# A nanobody against acetone carboxylase

The starting design is a 115-residue nanobody that sets all three CDRs against strands and neighbouring loops of its target, an actinomycete acetone carboxylase, or possibly one domain of it. All structures and binding outcomes here are computed, not measured.

Target sequence: MPACQTRPVSDRESPAICAAKGCRAAAIWAVVWNNPKLHAPDREKVWVACDEHKQPLADHLAVRSFLKRVEPLRAAD

Starting design: QLQLVESGGGLVQAGGSMRLSCAASRNILLYTMGWHRQAPGKQRELVAKILLRSPNYADSVKGRFTISRDNTKNTVYLQMNSLKVEDTAVYYCAARGYNGDPYYWGQGTQVTVSS

Predicted starting complex, target first:
Amino acid sequence: MPACQTRPVSDRESPAICAAKGCRAAAIWAVVWNNPKLHAPDREKVWVACDEHKQPLADHLAVRSFLKRVEPLRAAD
Amino acid sequence: QLQLVESGGGLVQAGGSMRLSCAASRNILLYTMGWHRQAPGKQRELVAKILLRSPNYADSVKGRFTISRDNTKNTVYLQMNSLKVEDTAVYYCAARGYNGDPYYWGQGTQVTVSS
């Protein structure tokens, strides 16, 4: 039996939620970073962010010289 | 647990091309995905890796190999062009998780380049 009247399967792409404290918005940005005191130089960590919090999260990392780049989370595949 | 299955290996003549595929058992969006290789008697070495849309390559393969990903299929590819005998190795797909950092490895696929 097809699920013809239900929404498409949301389980295939669980939404990432913005990493800002208290935020529940869908994340659409990746804020890529590395802490050189803790991580190998080629290790890249990711905070995901909504439009509102992308810049504050990036600024927080940039002040500490941890920021690598900011790019859209969704890939053009 | 993330499972990785490589395919596409085999025998190819030098100067030829080959495409490897790595199918992942779940979403790979936030993983750093990569290809490593190990030739007989040598240590396993990084060939290429990609996080989101940003690839990196070993110097020995730059300009000849291209890593790409298709997130809708949870699949990573390695397009290998202008193959050389020294590219002969077992190629392994690898994934490194966001913040939890276990490495996941596939079983490997043999690539043999004959002159």
């Amino acid at each position: 039996m097809p699920a013809c009247q239900t929404r498409p399967v949301s389980d295939r792409e669980s939404p990432a939620i913005c990493a800002a404290k208290g935020c529940r918005a869908a994340a659409i940005w990746a804020v890529v970073w590395n802490n050189p005191k803790l991580h190998a130089p080629d290790r890249e960590k990711v905070w995901v962010a909504c439009d509102e919090h992308k810049q504050p999260l990036a600024d927080h990392l940039a002040v500490r010289s941890f920021l690598k780049r900011v790019e859209p989370l969704r890939a053009a595949d | 647990q993330l499972q990785l299955v490589e395919s596409g290996g085999g025998l190819v003549q030098a100067g030829g091309s080959m495409r490897l595929s790595c199918a992942a058992s779940r979403n790979i969006l936030l993983y750093t995905m990569g290809w490593h290789r190990q030739a007989p008697g040598k240590q396993r070495e990084l060939v290429a890796k990609i996080l989101l849309r940003s690839p990196n390559y070993a110097d020995s393969v730059k300009g000849r190999f291209t890593i790409s990903r298709d997130n809708t299929k949870n699949t990573v590819y390695l397009q290998m062009n202008s193959l050389k005998v020294e590219d002969t190795a077992v190629y392994y797909c690898a994934a490194r998780g966001y913040n939890g950092d276990p490495y996941y490895w596939g079983q490997g696929t043999q690539v043999t380049v004959s002159s």

Numbering runs sequentially along each chain, not by an antibody scheme. In CDR1, L29 and L30 rest on target L73 and V48, respectively. In CDR2, K49 forms a salt bridge with target D42, L51 and L52 supply packing, and R53 and S54 supply hydrogen bonds. CDR3 places R96 beside target R43 and Y98 on target V46. Each variant is made from the best design so far and compared with it.

## CDR2 and its neighbours

The first replacement, L51F, puts an aromatic ring where leucine lies against target E44 and V46. This variant is predicted to be a far weaker binder than the starting design. It has no reliable pose, but a reasonable inference is that the space fits leucine and cannot take the larger, rigid ring.

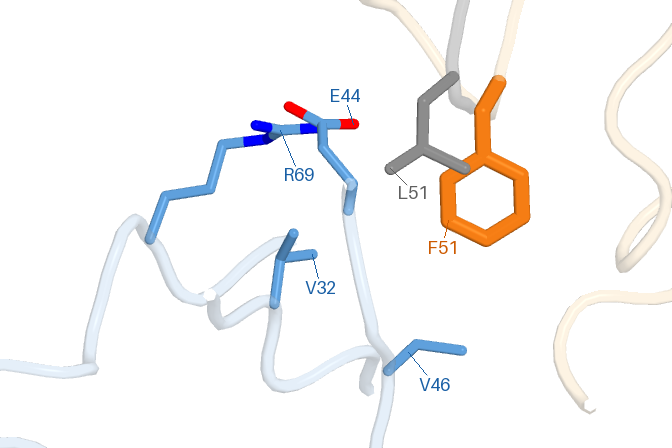
Binder L51F with target V32, E44, V46 and R69, showing the old side chain in gray, the new one in orange and the target residues in blue. Here and below, any dashes link polar atoms that lie close in one sampled model; the discussion ignores those that don't recur across predictions.

The next variant combines L30S, S54N and R96Y, altering the leucine on target V48, the serine bonded to target R69 and the arginine beside target R43. When these are introduced, predicted binding declines steeply, and the nanobody's placement becomes uncertain. Losing the hydrophobic cover over V48 is a plausible cause, though the three effects cannot be separated.

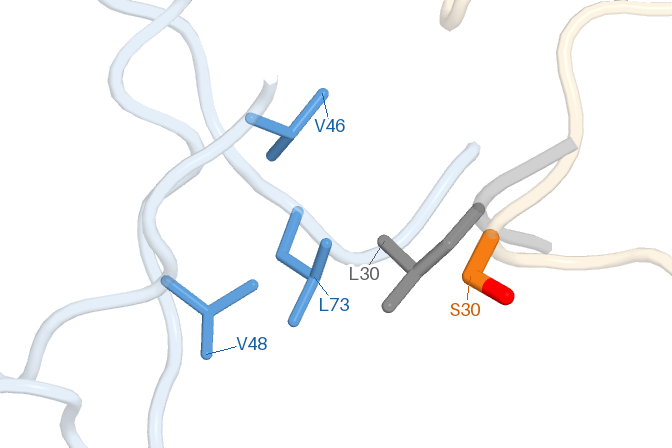
Binder L30S, overlaid on the earlier pose, with target V46, V48 and L73.

In CDR3, R96W removes the positive charge next to target R43, while N99Q lengthens an amide that only grazes target K45. Together they likely leave complex formation about unchanged in the model, and neither is kept. W96 still lies against R43, and Q99 brushes target V9 and K45. Unless the replacements offset each other, simply relieving the charge repulsion seems to gain little.

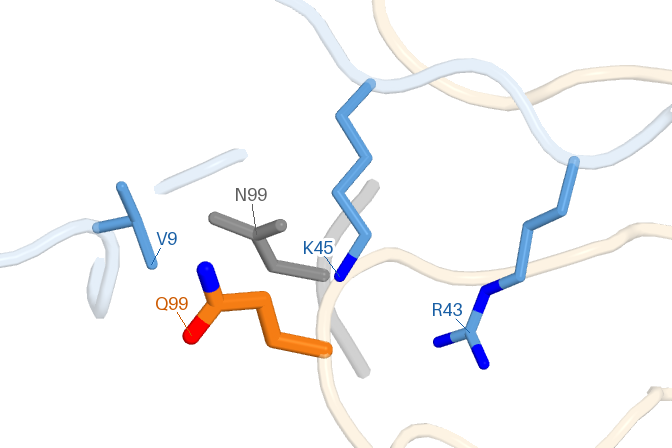
Binder N99Q with target V9, R43 and K45.

L51F now comes with S54R, changing both the packing on target E44 and V46 and the hydrogen bond to target R69. The variant is computed to bind far more weakly than the best design so far, with no dependable pose. Since L51F does comparable harm alone, this says little about arginine at position 54.

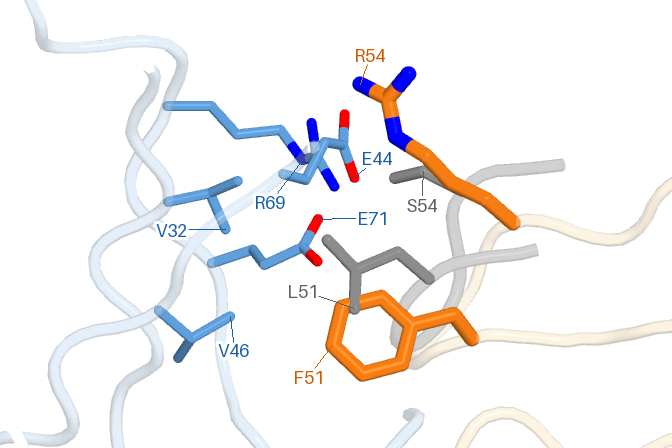
Binder L51F and S54R with target V32, E44, V46, R69 and E71.

L29W, L52S and R53L replace the leucines on target L73 and E71, and an arginine that bonds to the backbone of target P72 and leans on A75. With all three introduced, modelled binding drops sharply, leaving no trustworthy contacts to inspect. Crowding at 29, lost packing at 52 or the missing hydrogen bond at 53 could each contribute.

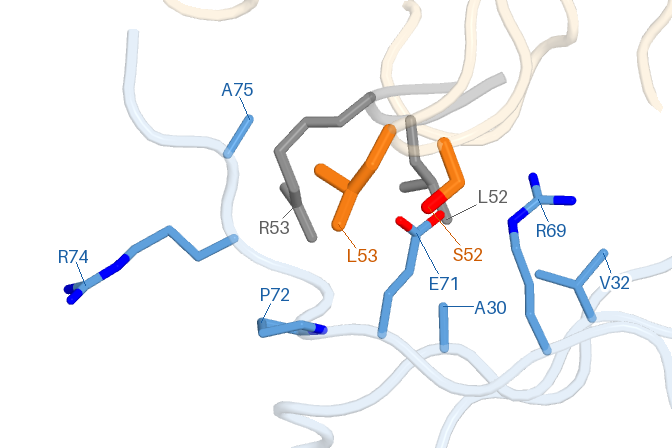
Binder L52S and R53L, overlaid on the earlier pose, with target V32, R69, E71, P72 and A75.

## CDR3 along target R43 to V46

N99P substitutes proline for the asparagine that lightly touches target K45. It is predicted to disfavor complex formation strongly, and no clear pose emerges. Such a marginal contact hardly explains the loss, so I suspect the backbone: proline lacks an amide hydrogen and restricts the shapes the loop can take.

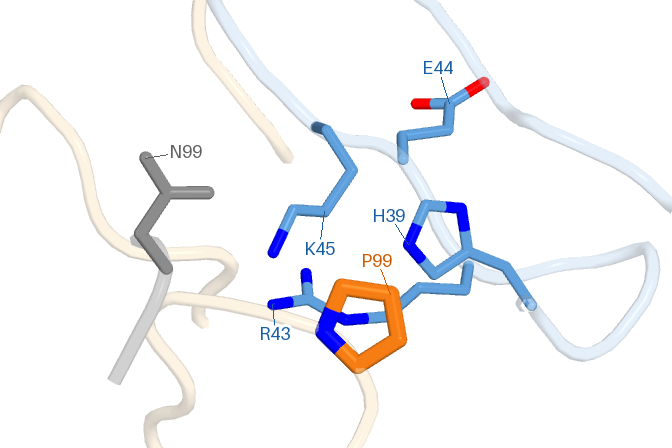
Binder N99P, overlaid on the earlier pose, with target H39, R43, E44 and K45.

The next variant pairs N99P with R96Q, which neutralizes the arginine beside target R43. It is expected to be a much weaker binder than the best design so far, and cannot be placed with confidence. Proline alone could account for that, and the glutamine does not rescue it.

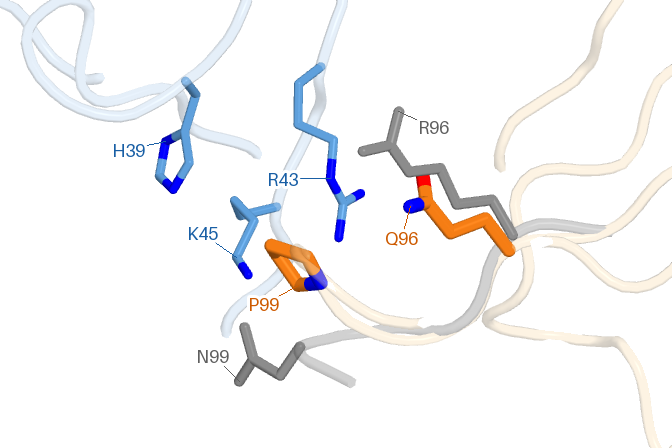
Binder N99P and R96Q, overlaid on the earlier pose, with target H39, R43 and K45.

L30F and Y98R change the residues covering target V48 and V46. When both are introduced, computed binding declines and the pose is unresolved. Phenylalanine may be too bulky for its site, or a charged arginine may be a poor partner for valine.

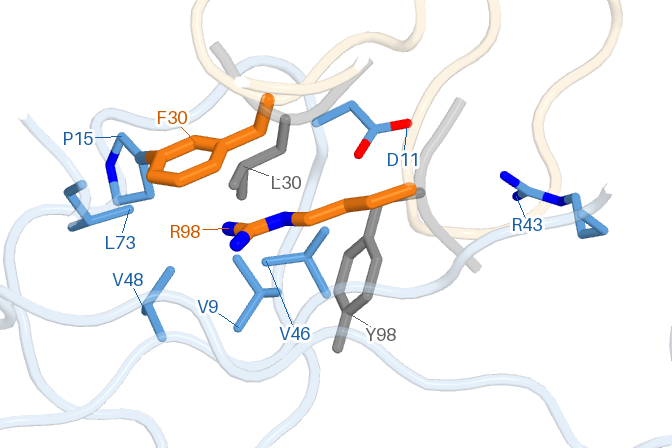
Binder Y98R and L30F with target D11, P15, R43, V46, V48 and L73.

P102D replaces a CDR3 proline that makes no lasting contact with the target. By prediction it favors complex formation, and this variant becomes the best design so far. D102 sits near target D11, a like charge, so its own contact does not explain the gain. Elsewhere, binder L30 reaches target P15, S54 bonds to target E71, and the N99 backbone bonds to target K45. Perhaps removing the proline lets the loop, and with it the whole nanobody, settle more comfortably.

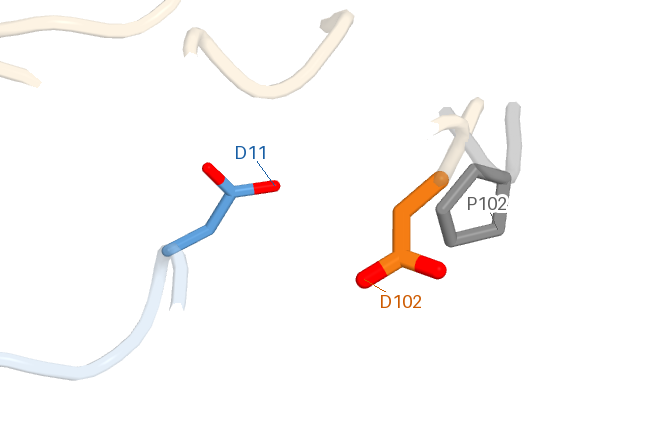
Binder P102D with target D11.

On that background come R96E, G97D and Y98A. Beforehand, R96 lies against target R43 and the G97 backbone bonds to it, while Y98 packs against target D11 and V46 and makes hydrogen bonds with S10, D11 and V46. This variant is predicted to be a far stronger binder, and all three replacements are carried forward.

E96 now forms a salt bridge with target R43, and D97 keeps the backbone bond. A98 gives up target S10 and D11 but retains both the packing and the backbone pairing with V46. Binder N99 trades its bond to target K45 for one to the V46 backbone, G100 picks up K45, and some packing on target P15 and V32 is lost. Turning repulsion into attraction is the most obvious explanation, although the smaller residue at 98 may also help, and no variant isolates either effect.

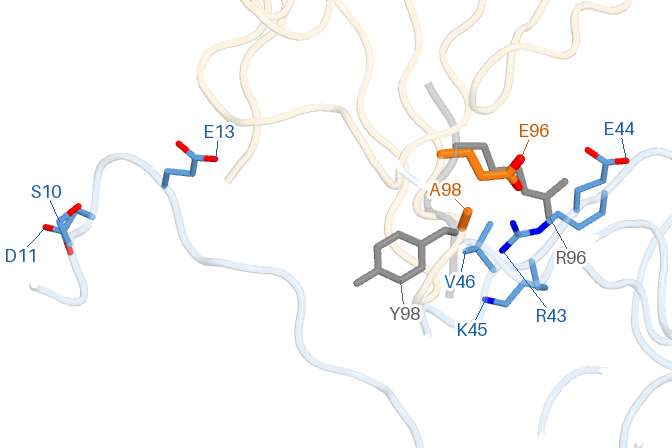
Binder Y98A and R96E with target S10, D11, R43, K45 and V46.

## The CDR2 edge at target R69 to A75

R53Y and S54Q come next. At this stage R53 forms a salt bridge with target E71 as well as contacting P72 and A75, and S54 bonds to target R69. When the pair is introduced, predicted binding declines. Y53 rests on A75 and bonds to its backbone, while Q54 merely lies against R69. These contacts probably fail to repay the lost salt bridge and hydrogen bonds.

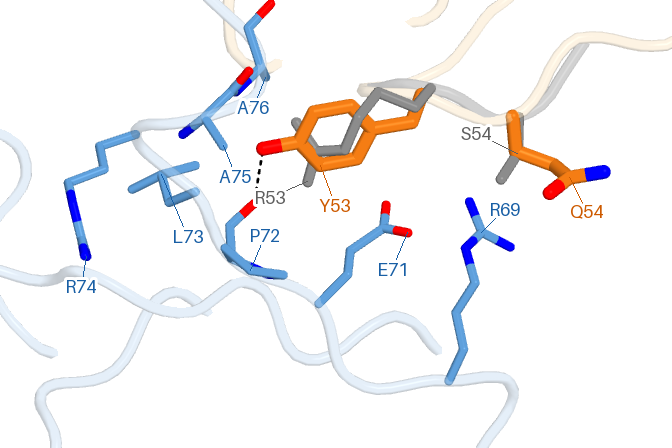
Binder R53Y and S54Q with target R69, E71, P72 and A75.

## The CDR3 backbone

A98W puts the largest side chain in place of the alanine paired with target V46. In the model it strongly disfavors complex formation. W98 lies on target P8 instead of V46, binder D97 loses its bond to target R43, E96 loses its packing there, and even the salt bridge from R53 to target E71 breaks. Tyrosine could keep the V46 pairing, but the bigger indole appears to push the loop out of position.

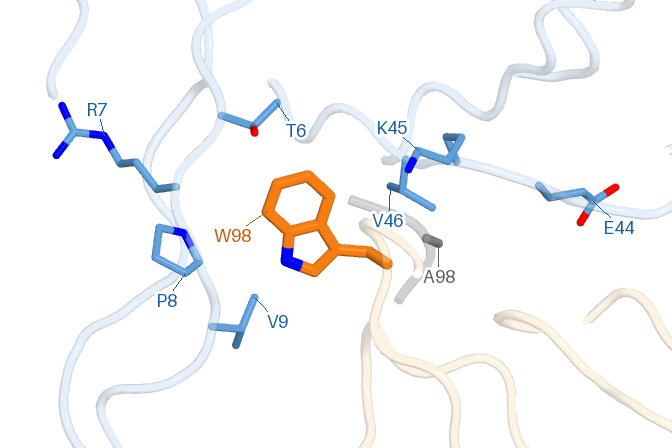
Binder A98W with target P8, V9, E44, K45 and V46.

G100L adds a side chain to a glycine whose backbone bonds to target R43 and K45. The variant is computed to be a weaker binder than the best design so far. L100 keeps only the R43 bond, binder D101 loses its salt bridge to R43, and binder R26 ends up near the like-charged target R12. New contacts from N99 to target V9 and K45 do not appear to compensate. Glycine's small size or flexibility probably helps this turn fit.

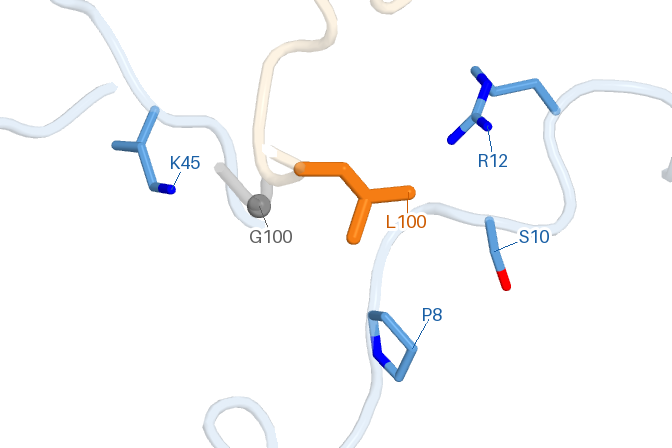
Binder G100L with target P8, S10, R12 and K45.

D97G restores glycine where the backbone bonds to target R43, and N99K replaces the asparagine bonded to the backbone of target V46. With both introduced, modelled binding improves, making this the best design so far. G97 keeps the R43 bond, and K99 bonds through its backbone to target K45. Neither contact involves a new side chain, so the gain is not readily explained, though a more relaxed loop is one possibility.

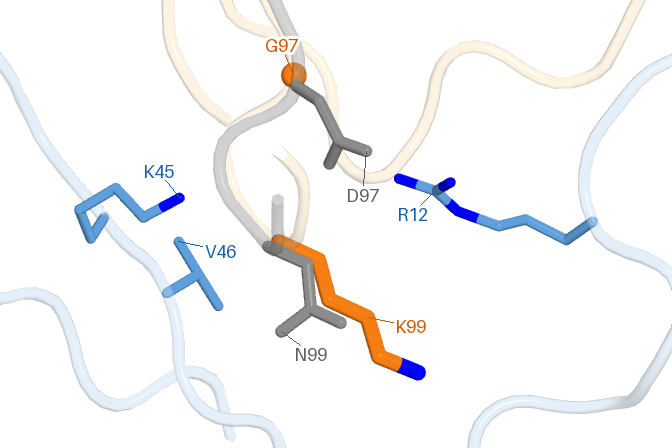
Binder N99K and D97G with target R12, K45 and V46.

## CDR1 and the leucine patch

R26S, N27S and L52R are then made together. R26 bonds to the backbone of target S10, N27 has no consistent partner, and L52 lies across target E71 and L73. The combination is expected to disfavor complex formation severely, and yields no convincing pose. Although arginine could in principle pair with E71, leucine's nonpolar fit may matter more; the CDR1 replacements could also be responsible.

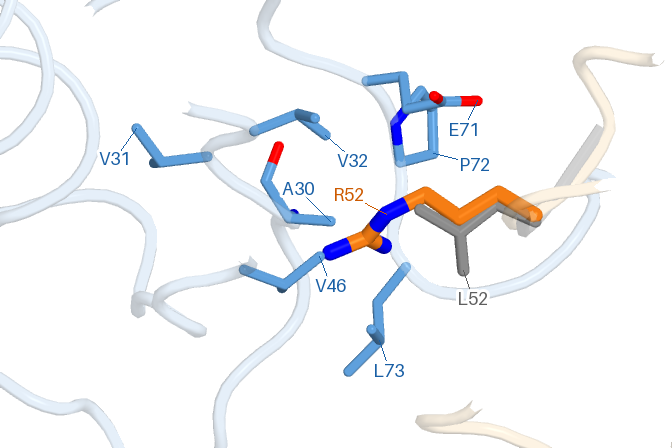
Binder L52R, overlaid on the earlier pose, with target A30, V32, V46, E71 and L73.

R26S is also combined with L30W, removing the arginine bonded to target S10 and enlarging the residue on target V48. This variant is predicted to be a far weaker binder, with an ill-defined position on the target. Serine, phenylalanine and tryptophan at 30 all appear in poorer variants, which suggests a leucine-sized site, but none is tested alone.

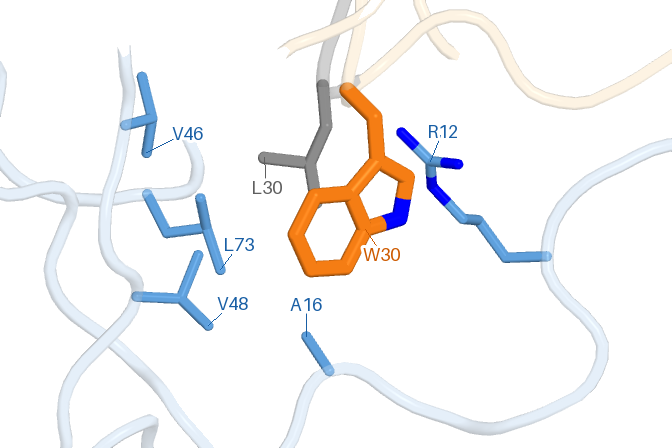
Binder L30W, overlaid on the earlier pose, with target R12, A16, V46, V48 and L73.

## The whole interface

The best design overall carries R96E, Y98A, N99K and P102D, with position 97 back at glycine. It has a confidently modelled interface and is predicted to bind far better than the starting design.

Final design: QLQLVESGGGLVQAGGSMRLSCAASRNILLYTMGWHRQAPGKQRELVAKILLRSPNYADSVKGRFTISRDNTKNTVYLQMNSLKVEDTAVYYCAAEGAKGDDYYWGQGTQVTVSS

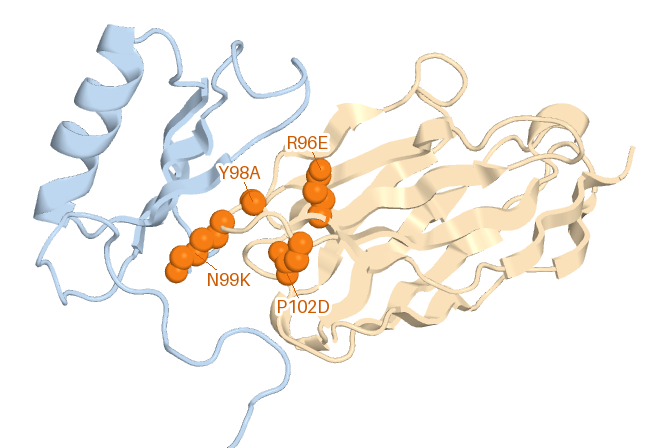
The final complex, with the target in pale blue, the binder in pale orange and the side chains that differ from the start as orange spheres.

The predictions favor medium-sized aliphatic side chains over the target surface around V46, V48 and L73, supplied here by binder L29, L30, L51 and L52. The evidence is cleanest at 51, while the others change only in combinations. Around that patch, the favored designs keep binder K49 paired with target D42, R53 with target E71, and S54 with target R69.

In CDR3, the predictions favor acidic side chains facing target R43 and K45, as binder E96 and D101 do, and a compact G97, A98 and G100 whose backbone can bond along target R43 to V46. Lysine is accommodated at binder position 99, and aspartate does better than proline at 102. The binder features to avoid are aromatic or polar replacements in the leucine patch, tryptophan at 98, proline at 99 and a bulky side chain at 100.